# Mutations in an antibody Fv directed at a Pseudomonas phage tail fiber protein

The target is a tail fiber protein from a Pseudomonas phage, possibly a single domain of it: MSAAVTLDSLTYYLSNQAIASRPTAWTVSLHSAAPGVDGIANELAYSGYARRAVVFDFDDSAPAAPFASNTADLTFPAPGTDQTVTHVVVWGGSVPLVIQALRDPKTLPAGVDAILAAGELIIGGTN

The starting Fv, with heavy (H:) and light (L:) chains each numbered sequentially: VH: QVQLKESGPGILQPSQTLSLTCSFSGFSLSTLTISVSWIRQPSGKGLEWLAHIYMFDYESYNPSLKSRLKISKDTSNNQVFLKITSVDTADTATYYCVQRSNDYWGQGTSVTVSS VL: DIVLTQSPGSLAVSLGQRATISCRASESLLRKDDNRLHWYQQKPGQPPKLLIYRASNRASGIPDRFSGSGSRTDFTLTINPVEADDVATYYCQQNVNNRWTFGAGTKLEIK

Co-folded model of the target and the binder:
């Protein structure tokens, strides 16, 4: 969870202060290195790159490790050159909600669309 | 040519740990969109999903077997592993590894648990 | 867990005829506009092969004599016309909750 989400959680549960409205739209960004606290740094920038809209389903069948997953394929268009991905950010509007480091660097190969198939982008659980 | 090949012990005894390896060729596990499942099939019976390692390395397991299963990978050697602890005769089956995004299946490896 | 019940367990069909295989789920497989129900074919001595994904979409390279239909809890695989190469066991599979389950299979034979 990002710093922004952590603050909202503490505010919501441990005070009577108002917090920001719930996001109504979510996107995913890919990063070649650590994005920083605000999620902005090191986002990929190849021709045709853009953040992709996502809708999540939730699975709480394991109550100690609930998770969300994408309901539909996310397609990042083919880059002109190989790209390295080390981090993923999930956005609610302009707010970074999740900043997740990958266990290993991953490659987006040149000339190949990257399809994150439905159910394959997992947020939460243990990783 | 993308190929998956399972390997395992062939035969083992009850209470031992079954260790399975899935080796990829023609493709790299470092590619962002790769995810892998293990599925087994007892002789003359249906298919049973065991575990999945997702493209961001989240792991999921068949809940009836979860306490006995561990999926893992070694990206540098292009391999995915499955361990099943405390085996018994009910674990006798053909074991498949599957790259789900392209429906690539290995040919399967036969495992027999006998006393 | 979501239980998938296939019927019949086995089916014998003459060449050129229609084969119909049913899969019923213990709860709805519909998520938004997609039914998360898939069909696989397994020929003797071979691994399974994807035929139909998301209830009605043929996988790449699958002939149009294979079709899928249904929604929510009731799904059908249709093979028309049946050819000799179709001797296999057919499985339905769901992935609604990322805890994947398969039906018990339907064995297709030629009369």
């Amino acid at each position: 969870m990002s710093a922004a989400v952590t603050l909202d959680s503490l505010t919501y549960y441990l005070s009577n202060q108002a917090i920001a409205s719930r996001p109504t739209a979510w996107t995913v960004s890919l990063h070649s290195a650590a994005p920083g606290v605000d999620g902005i740094a090191n986002e990929l920038a190849y021709s045709g790159y853009a953040r992709r809209a996502v809708v999540f389903d939730f699975d709480d069948s394991a109550p100690a490790a609930p998770f969300a997953s994408n309901t539909a394929d996310l397609t990042f268009p083919a880059p002109g050159t190989d790209q390295t991905v080390t981090h993923v950010v999930v956005w609610g509007g302009s707010v970074p909600l999740v900043i997740q480091a990958l266990r290993d660097p991953k490659t987006l190969p040149a000339g190949v669309d990257a399809i994150l198939a439905a159910g394959e982008l997992i947020i939460g659980g243990t990783n | 040519q993308v190929q998956l090949k399972e390997s395992g012990p062939g035969i083992l005894q009850p209470s031992q740990t079954l260790s399975l390896t899935c080796s990829f060729s023609g493709f790299s596990l470092s590619t962002l969109t790769i995810s892998v499942s293990w599925i087994r099939q007892p002789s003359g019976k249906g298919l049973e999903w065991l575990a999945h390692i997702y493209m961001f390395d989240y792991e999921s397991y068949n809940p009836s077997l979860k306490s006995r299963l561990k999926i893992s990978k070694d990206t540098s050697n292009n391999q995915v592993f499955l361990k099943i602890t405390s085996v018994d005769t009910a674990d006798t089956a053909t074991y498949y590894c599957v790259q789900r995004s392209n429906d690539y299946w290995g040919q399967g490896t036969s495992v027999t648990v006998s006393s | 867990d979501i239980v998938l019940t296939q019927s019949p367990g086995s089916l014998a069909v003459s060449l050129g005829q229609r084969a119909t295989i049913s899969c019923r789920a213990s709860e709805s497989l519909l998520r938004k506009d997609d039914n998360r129900l898939h069909w696989y074919q397994q020929k003797p001595g071979q691994p399974p092969k994807l035929l139909i994904y998301r209830a009605s979409n043929r996988a790449s390279g699958i002939p149009d004599r294979f079709s899928g239909s249904g929604s929510r809890t009731d799904f059908t695989l249709t093979i028309n016309p049946v050819e000799a190469d179709d001797v296999a066991t057919y499985y339905c599979q769901q992935n609604v909750n990322n805890r994947w389950t398969f039906g018990a299979g339907t064995k297709l034979e030629i009369k």

All structures and binding outcomes described here come from prediction, and none has been measured.

## Step 1: Lysine in place of H:Tyr54

Lysine in place of H:Tyr54 is predicted to be strongly unfavorable for binding. In the starting design, this CDR-H2 tyrosine rests against Glu120 and Ile122 of the target (whose residues carry no prefix). With lysine, the model finds no reliable binding arrangement. A positive charge near Glu120 might seem attractive, but a flexible chain apparently cannot replace the broad face of a ring. The starting design remains the incumbent, the best design so far.

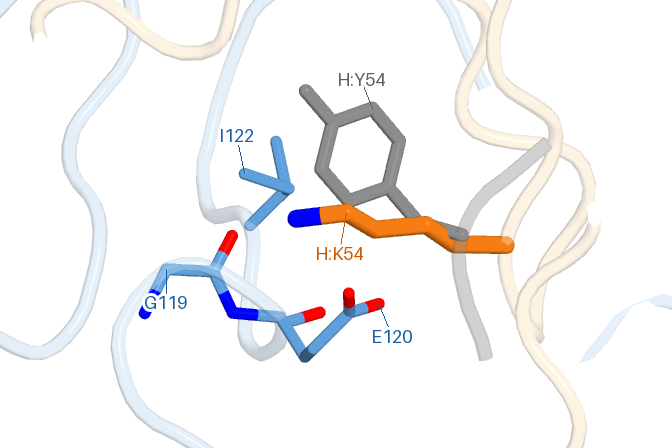
Lysine in place of H:Tyr54, laid onto the earlier pose near Gly119, Glu120 and Ile122, with the old side chain gray, the new one orange and target residues blue. The close-ups each come from a single predicted structure, whose polar contacts are dashed; some don't hold up in repeat predictions, and the text doesn't count them.

## Step 2: Methionine in place of H:Leu29, glutamine in place of H:Asp57

With methionine in place of H:Leu29 and glutamine in place of H:Asp57, predicted affinity falls sharply. H:Leu29, in CDR-H1, only grazes Lys106, whereas H:Asp57, in CDR-H2, forms a salt bridge with it and lies against Arg103. The variant cannot be placed with confidence. Neutral glutamine would relieve a like-charge approach to Asp104 but forfeit the salt bridge. That loss is a plausible cause, although the two mutations cannot be separated. Neither is kept.

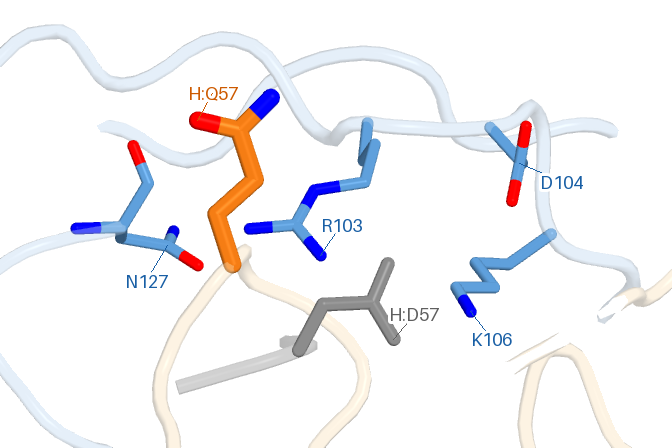
Glutamine in place of H:Asp57, laid onto the earlier pose beside Arg103, Asp104, Lys106 and Asn127.

## Step 3: Glutamine in place of H:Tyr58

Glutamine in place of H:Tyr58 strengthens the modelled interaction. The CDR-H2 tyrosine lies against Ile122 and Gly125, near the end of the target chain. Glutamine instead hydrogen-bonds to the backbone of Ile122 and contacts Asn127. An available backbone group seems better served by a polar partner than by a covering ring. This variant becomes the incumbent.

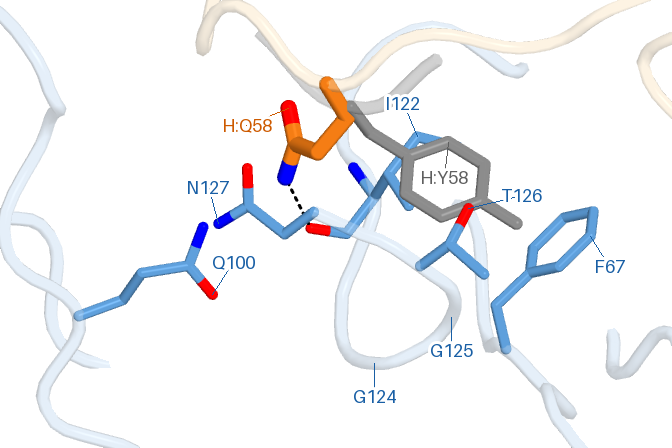
Glutamine in place of H:Tyr58, with surrounding target residues including Ile122, Gly125 and Asn127.

## Step 4: Serine in place of L:Arg54, proline in place of L:Arg99

Serine in place of L:Arg54, together with proline in place of L:Arg99, has essentially no predicted effect. The arginines, in CDR-L2 and CDR-L3, make only glancing contact with Asp73 and Ser61 respectively, and neither replacement touches the target consistently. Both side chains therefore appear peripheral. The incumbent stands.

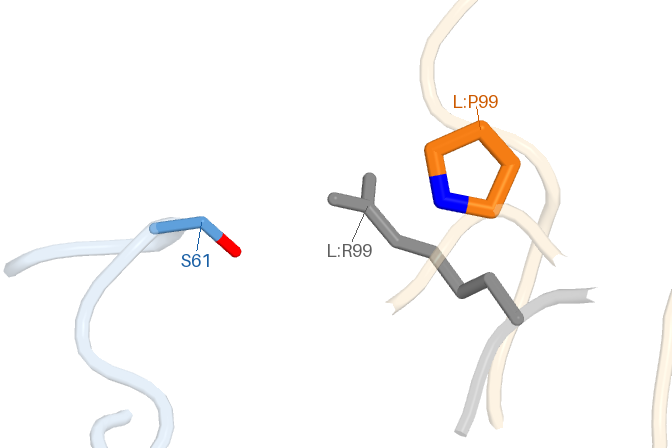
Proline in place of L:Arg99, shown with Ser61 of the target.

## Step 5: Valine in place of H:Leu32, methionine in place of H:Ser101

Given valine in place of H:Leu32 and methionine in place of H:Ser101, affinity is expected to drop steeply. H:Leu32, in CDR-H1, leans on Lys106 and forms a main-chain hydrogen bond with Thr107, in a target strand. H:Ser101, in CDR-H3, just brushes Ala117. No dependable complex emerges for the variant. The shorter valine may support the strand contact poorly, or methionine may crowd the interface. Both are discarded.

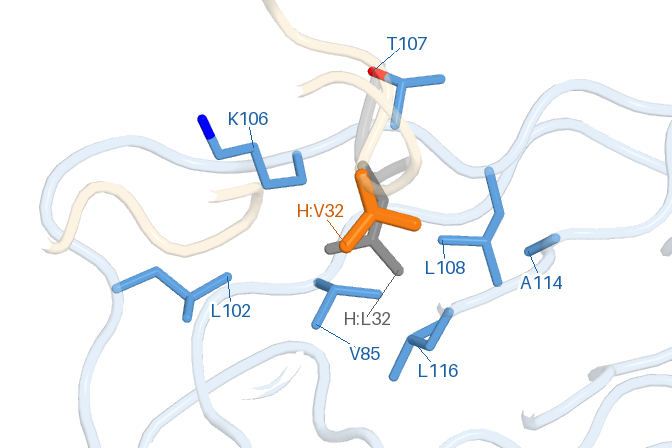
Valine in place of H:Leu32, among target residues including Lys106, Thr107 and Leu108.

## Step 6: Tryptophan in place of H:Tyr54, threonine in place of L:Arg54

Tryptophan in place of H:Tyr54, with threonine in place of L:Arg54, greatly weakens the predicted interaction. The tyrosine's contacts with Glu120 and Ile122 and the arginine's faint one with Asp73 give way to an uncertain pose. Since L:Arg54 was replaced without evident cost in step 4, suspicion falls on tryptophan, whose fused rings may be too bulky here, though this remains an inference. The incumbent is unchanged.

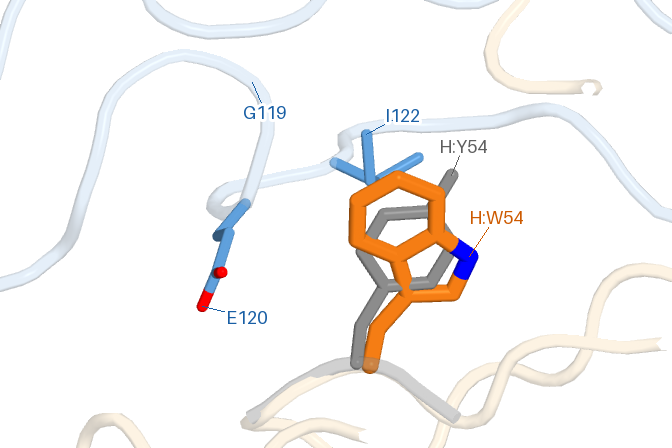
Tryptophan in place of H:Tyr54, beside Gly119, Glu120 and Ile122.

## Step 7: Glutamate in place of H:Gln58

Glutamate in place of H:Gln58 is computed to be unfavorable. It still touches Ile122, but the hydrogen bond to that residue's backbone and the contact with Asn127 are gone. The side chains are nearly identical in shape, yet only the amide can ordinarily donate a hydrogen bond. This suggests that the site needs a donor, although the added charge may also matter. Glutamine stays.

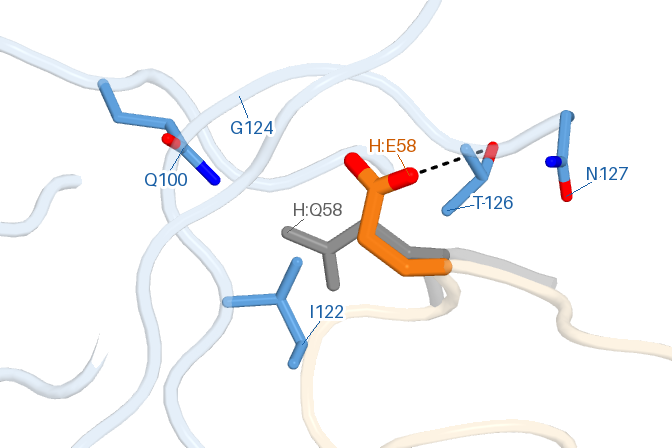
Glutamate in place of H:Gln58, with target residues including Gln100, Ile122 and Asn127.

## Step 8: Leucine in place of H:Gln58

With leucine in place of H:Gln58, modelled affinity decreases greatly. Leucine cannot reproduce the hydrogen bond to the Ile122 backbone, and the model no longer settles on a pose. It presumably offers neither the polar tip of glutamine nor the flat surface of the original tyrosine. Glutamine is again retained.

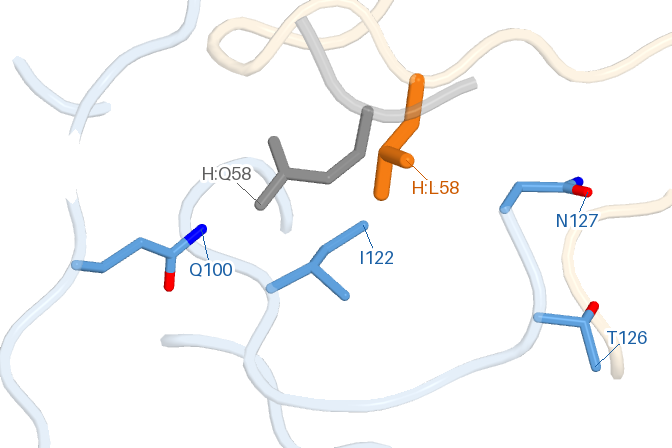
Leucine in place of H:Gln58, near Gln100, Ile122, Thr126 and Asn127.

## Step 9: Serine in place of H:Thr31

Serine in place of H:Thr31 markedly weakens the predicted interaction. The CDR-H1 threonine sits against Pro109, whereas serine, smaller by a methyl group, has no persistent target contact. Elsewhere, L:Lys32 loses its contact with Val55. A change that reaches the other chain suggests that the methyl group helps to seat the whole Fv. The mutation is rejected.

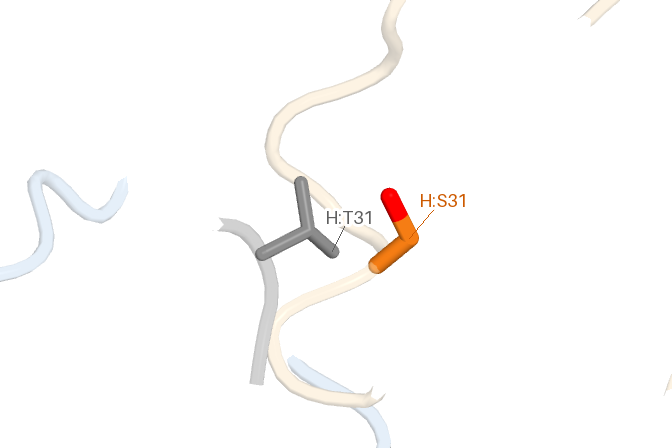
Serine in place of H:Thr31, with the old binder laid onto the new pose and no target residue close enough to be drawn.

## Step 10: Glycine in place of H:Ser35, asparagine in place of H:Gln58

Glycine in place of H:Ser35, combined with asparagine in place of H:Gln58, is predicted to be highly unfavorable. Glycine removes the CDR-H1 hydroxyl that hydrogen-bonds to Glu120. Asparagine keeps an amide but is one carbon shorter, and may not reach the Ile122 backbone. The variant has no trustworthy pose, and either change could be responsible. Neither is carried forward.

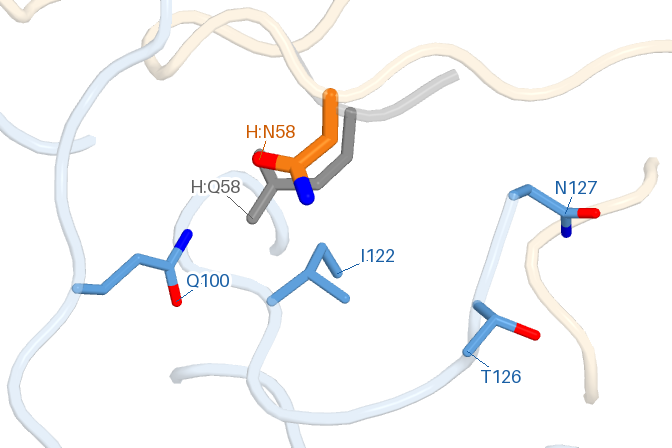
Asparagine in place of H:Gln58, near Gln100, Ile122, Thr126 and Asn127.

## Step 11: Phenylalanine in place of H:Leu29, tyrosine in place of H:Arg100

With phenylalanine in place of H:Leu29 and tyrosine in place of H:Arg100, affinity is expected to fall substantially. The leucine scarcely reaches Lys106 and the CDR-H3 arginine has no stable target contact, yet the variant cannot be docked convincingly. The contacts do not explain this result, and the new rings may instead disturb the binder's own loops. The incumbent holds.

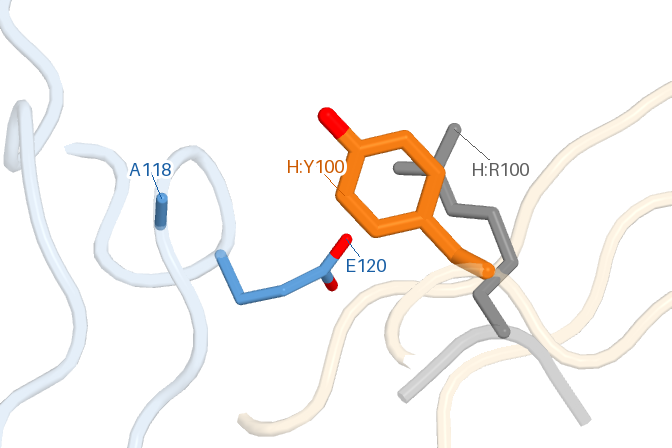
Tyrosine in place of H:Arg100, shown with Ala118 and Glu120.

## Step 12: Lysine in place of L:Arg36

Lysine in place of L:Arg36 severely weakens the computed interaction. The CDR-L1 arginine hydrogen-bonds to the backbone of Asn70 and Thr71 and lies against the latter. Lysine gives up these contacts and forms a salt bridge with the target's Asp57. Conserving the charge is thus insufficient, and the new pairing may favor a poorer binding geometry. Arginine is kept.

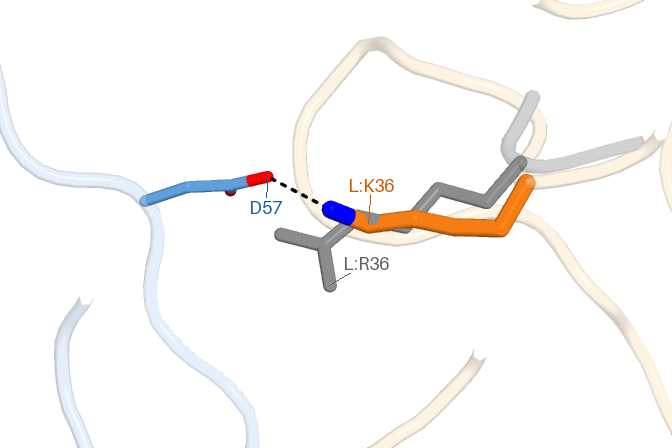
Lysine in place of L:Arg36, with the old binder laid onto the new pose and the target's Asp57 drawn.

## Step 13: Phenylalanine in place of H:Tyr54, methionine in place of H:Phe56

Phenylalanine in place of H:Tyr54, with methionine in place of H:Phe56, is predicted to be favorable. H:Phe54 preserves the contacts with Glu120 and Ile122, so these do not require the hydroxyl. Nearby in CDR-H2, H:Met56 retains the hydrophobic contacts with Val88, Leu102 and Leu121 and also reaches Gln100. Its flexible chain may fit this patch better than a rigid ring, but the step does not isolate either mutation. Both enter the new incumbent.

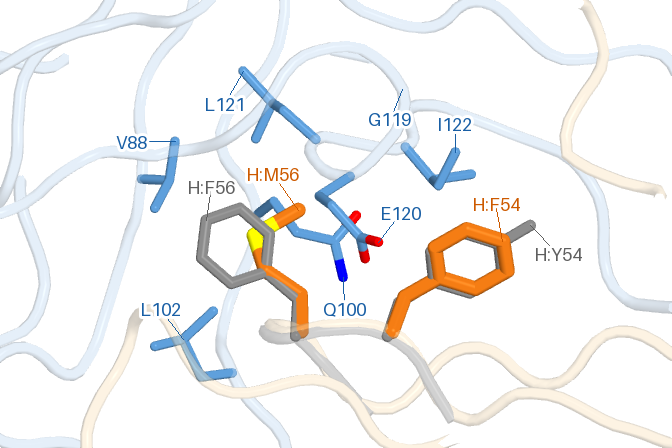
Methionine in place of H:Phe56 and phenylalanine in place of H:Tyr54, with target residues including Val88, Gln100, Leu102, Glu120, Leu121 and Ile122.

## Step 14: Phenylalanine in place of H:Leu32 and of L:Asn98

With phenylalanine in place of both H:Leu32 and L:Asn98, predicted affinity stays about the same. H:Phe32 keeps the main-chain bond to Thr107 and the contacts with the target's Leu30, Lys106 and Leu108, while adding Val85, Val88, Leu102 and Leu116. In CDR-L3, the asparagine only skims Gly119 and Ile122, whereas L:Phe98 lies against Phe67, Ser69 and Gly119. More extensive contact brings no net gain, for reasons the contacts do not reveal. The pair is not adopted.

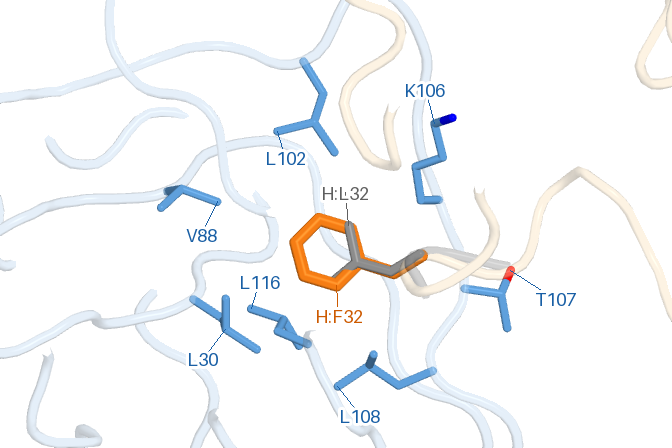
Phenylalanine in place of H:Leu32, among target residues including Leu30, Val88, Leu102, Leu108 and Leu116.

## Step 15: Tyrosine in place of H:Phe54, asparagine in place of L:Arg36

Tyrosine in place of H:Phe54, together with asparagine in place of L:Arg36, strengthens the predicted interaction. The restored tyrosine meets Glu120 and Ile122 just as phenylalanine does. Asparagine gives up the arginine's hydrogen bond to the Thr71 backbone and makes no lasting target contact. These contacts do not account for the gain, and neither mutation can be credited alone. The arginine is dispensable in this setting, however, which suggests that lysine's cost in step 12 comes from more than its removal. Both mutations are kept.

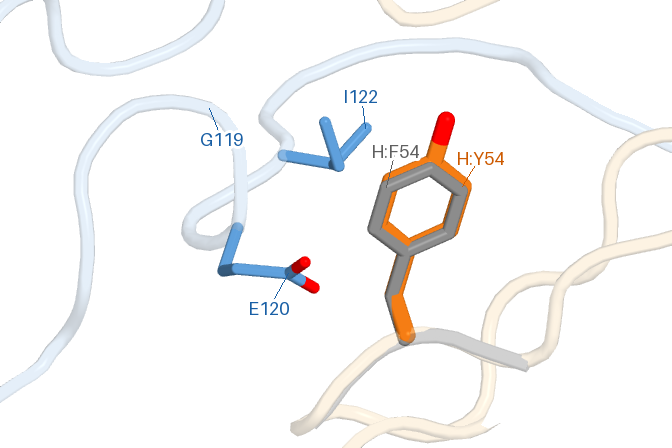
Tyrosine in place of H:Phe54, beside Gly119, Glu120 and Ile122.

## The resulting design and what the target favors

The best design overall is that of step 15: VH: QVQLKESGPGILQPSQTLSLTCSFSGFSLSTLTISVSWIRQPSGKGLEWLAHIYMMDQESYNPSLKSRLKISKDTSNNQVFLKITSVDTADTATYYCVQRSNDYWGQGTSVTVSS VL: DIVLTQSPGSLAVSLGQRATISCRASESLLRKDDNNLHWYQQKPGQPPKLLIYRASNRASGIPDRFSGSGSRTDFTLTINPVEADDVATYYCQQNVNNRWTFGAGTKLEIK

It differs from the start by methionine in place of H:Phe56, glutamine in place of H:Tyr58 and asparagine in place of L:Arg36. Its interface is modelled with confidence, and it is predicted to bind far better than the starting Fv.

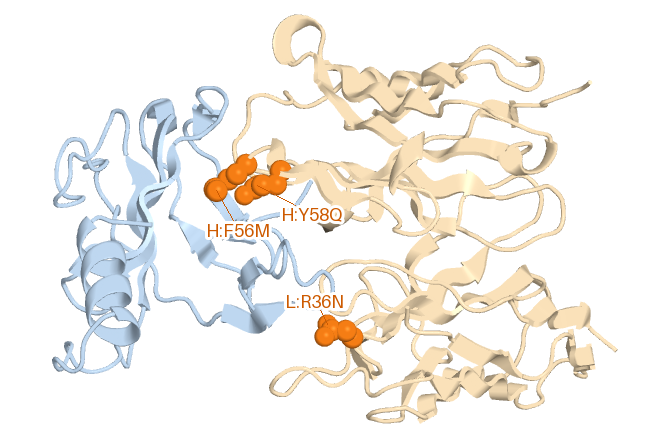
The whole final complex, with the target pale blue, the binder pale orange and side chains that differ from the start as orange spheres.

The predictions favor an interface carried mainly by CDR-H1 and CDR-H2. In CDR-H1, the main chain of H:Ser30 and H:Leu32 bonds to Thr107, threonine at H:31 meets Pro109, and a sizeable hydrophobic residue at H:32, leucine or phenylalanine, covers Leu108. H:Ser35 and H:His52 supply hydrogen bonds to Glu120, although neither is tested alone.

In CDR-H2, the models favor a single aromatic ring at H:54 against Glu120 and Ile122, and a hydrophobic side chain such as methionine at H:56 against Val88, Leu102 and Leu121. The best-supported gain is glutamine at H:58, a long, neutral hydrogen-bond partner for the Ile122 backbone. The acidic H:Asp57 and H:Glu59 complement Lys106 and Arg103. The light chain appears more permissive at L:54, L:98 and L:99, and accepts neutral asparagine at L:36.

The predictions disfavor lysine at H:54 or L:36, serine at H:31, and glutamate or leucine at H:58. Tryptophan at H:54, valine at H:32, asparagine at H:58, changes at H:29, larger or aromatic residues in CDR-H3, and removal of H:Ser35 or H:Asp57 also warrant caution, though each is seen only alongside another mutation.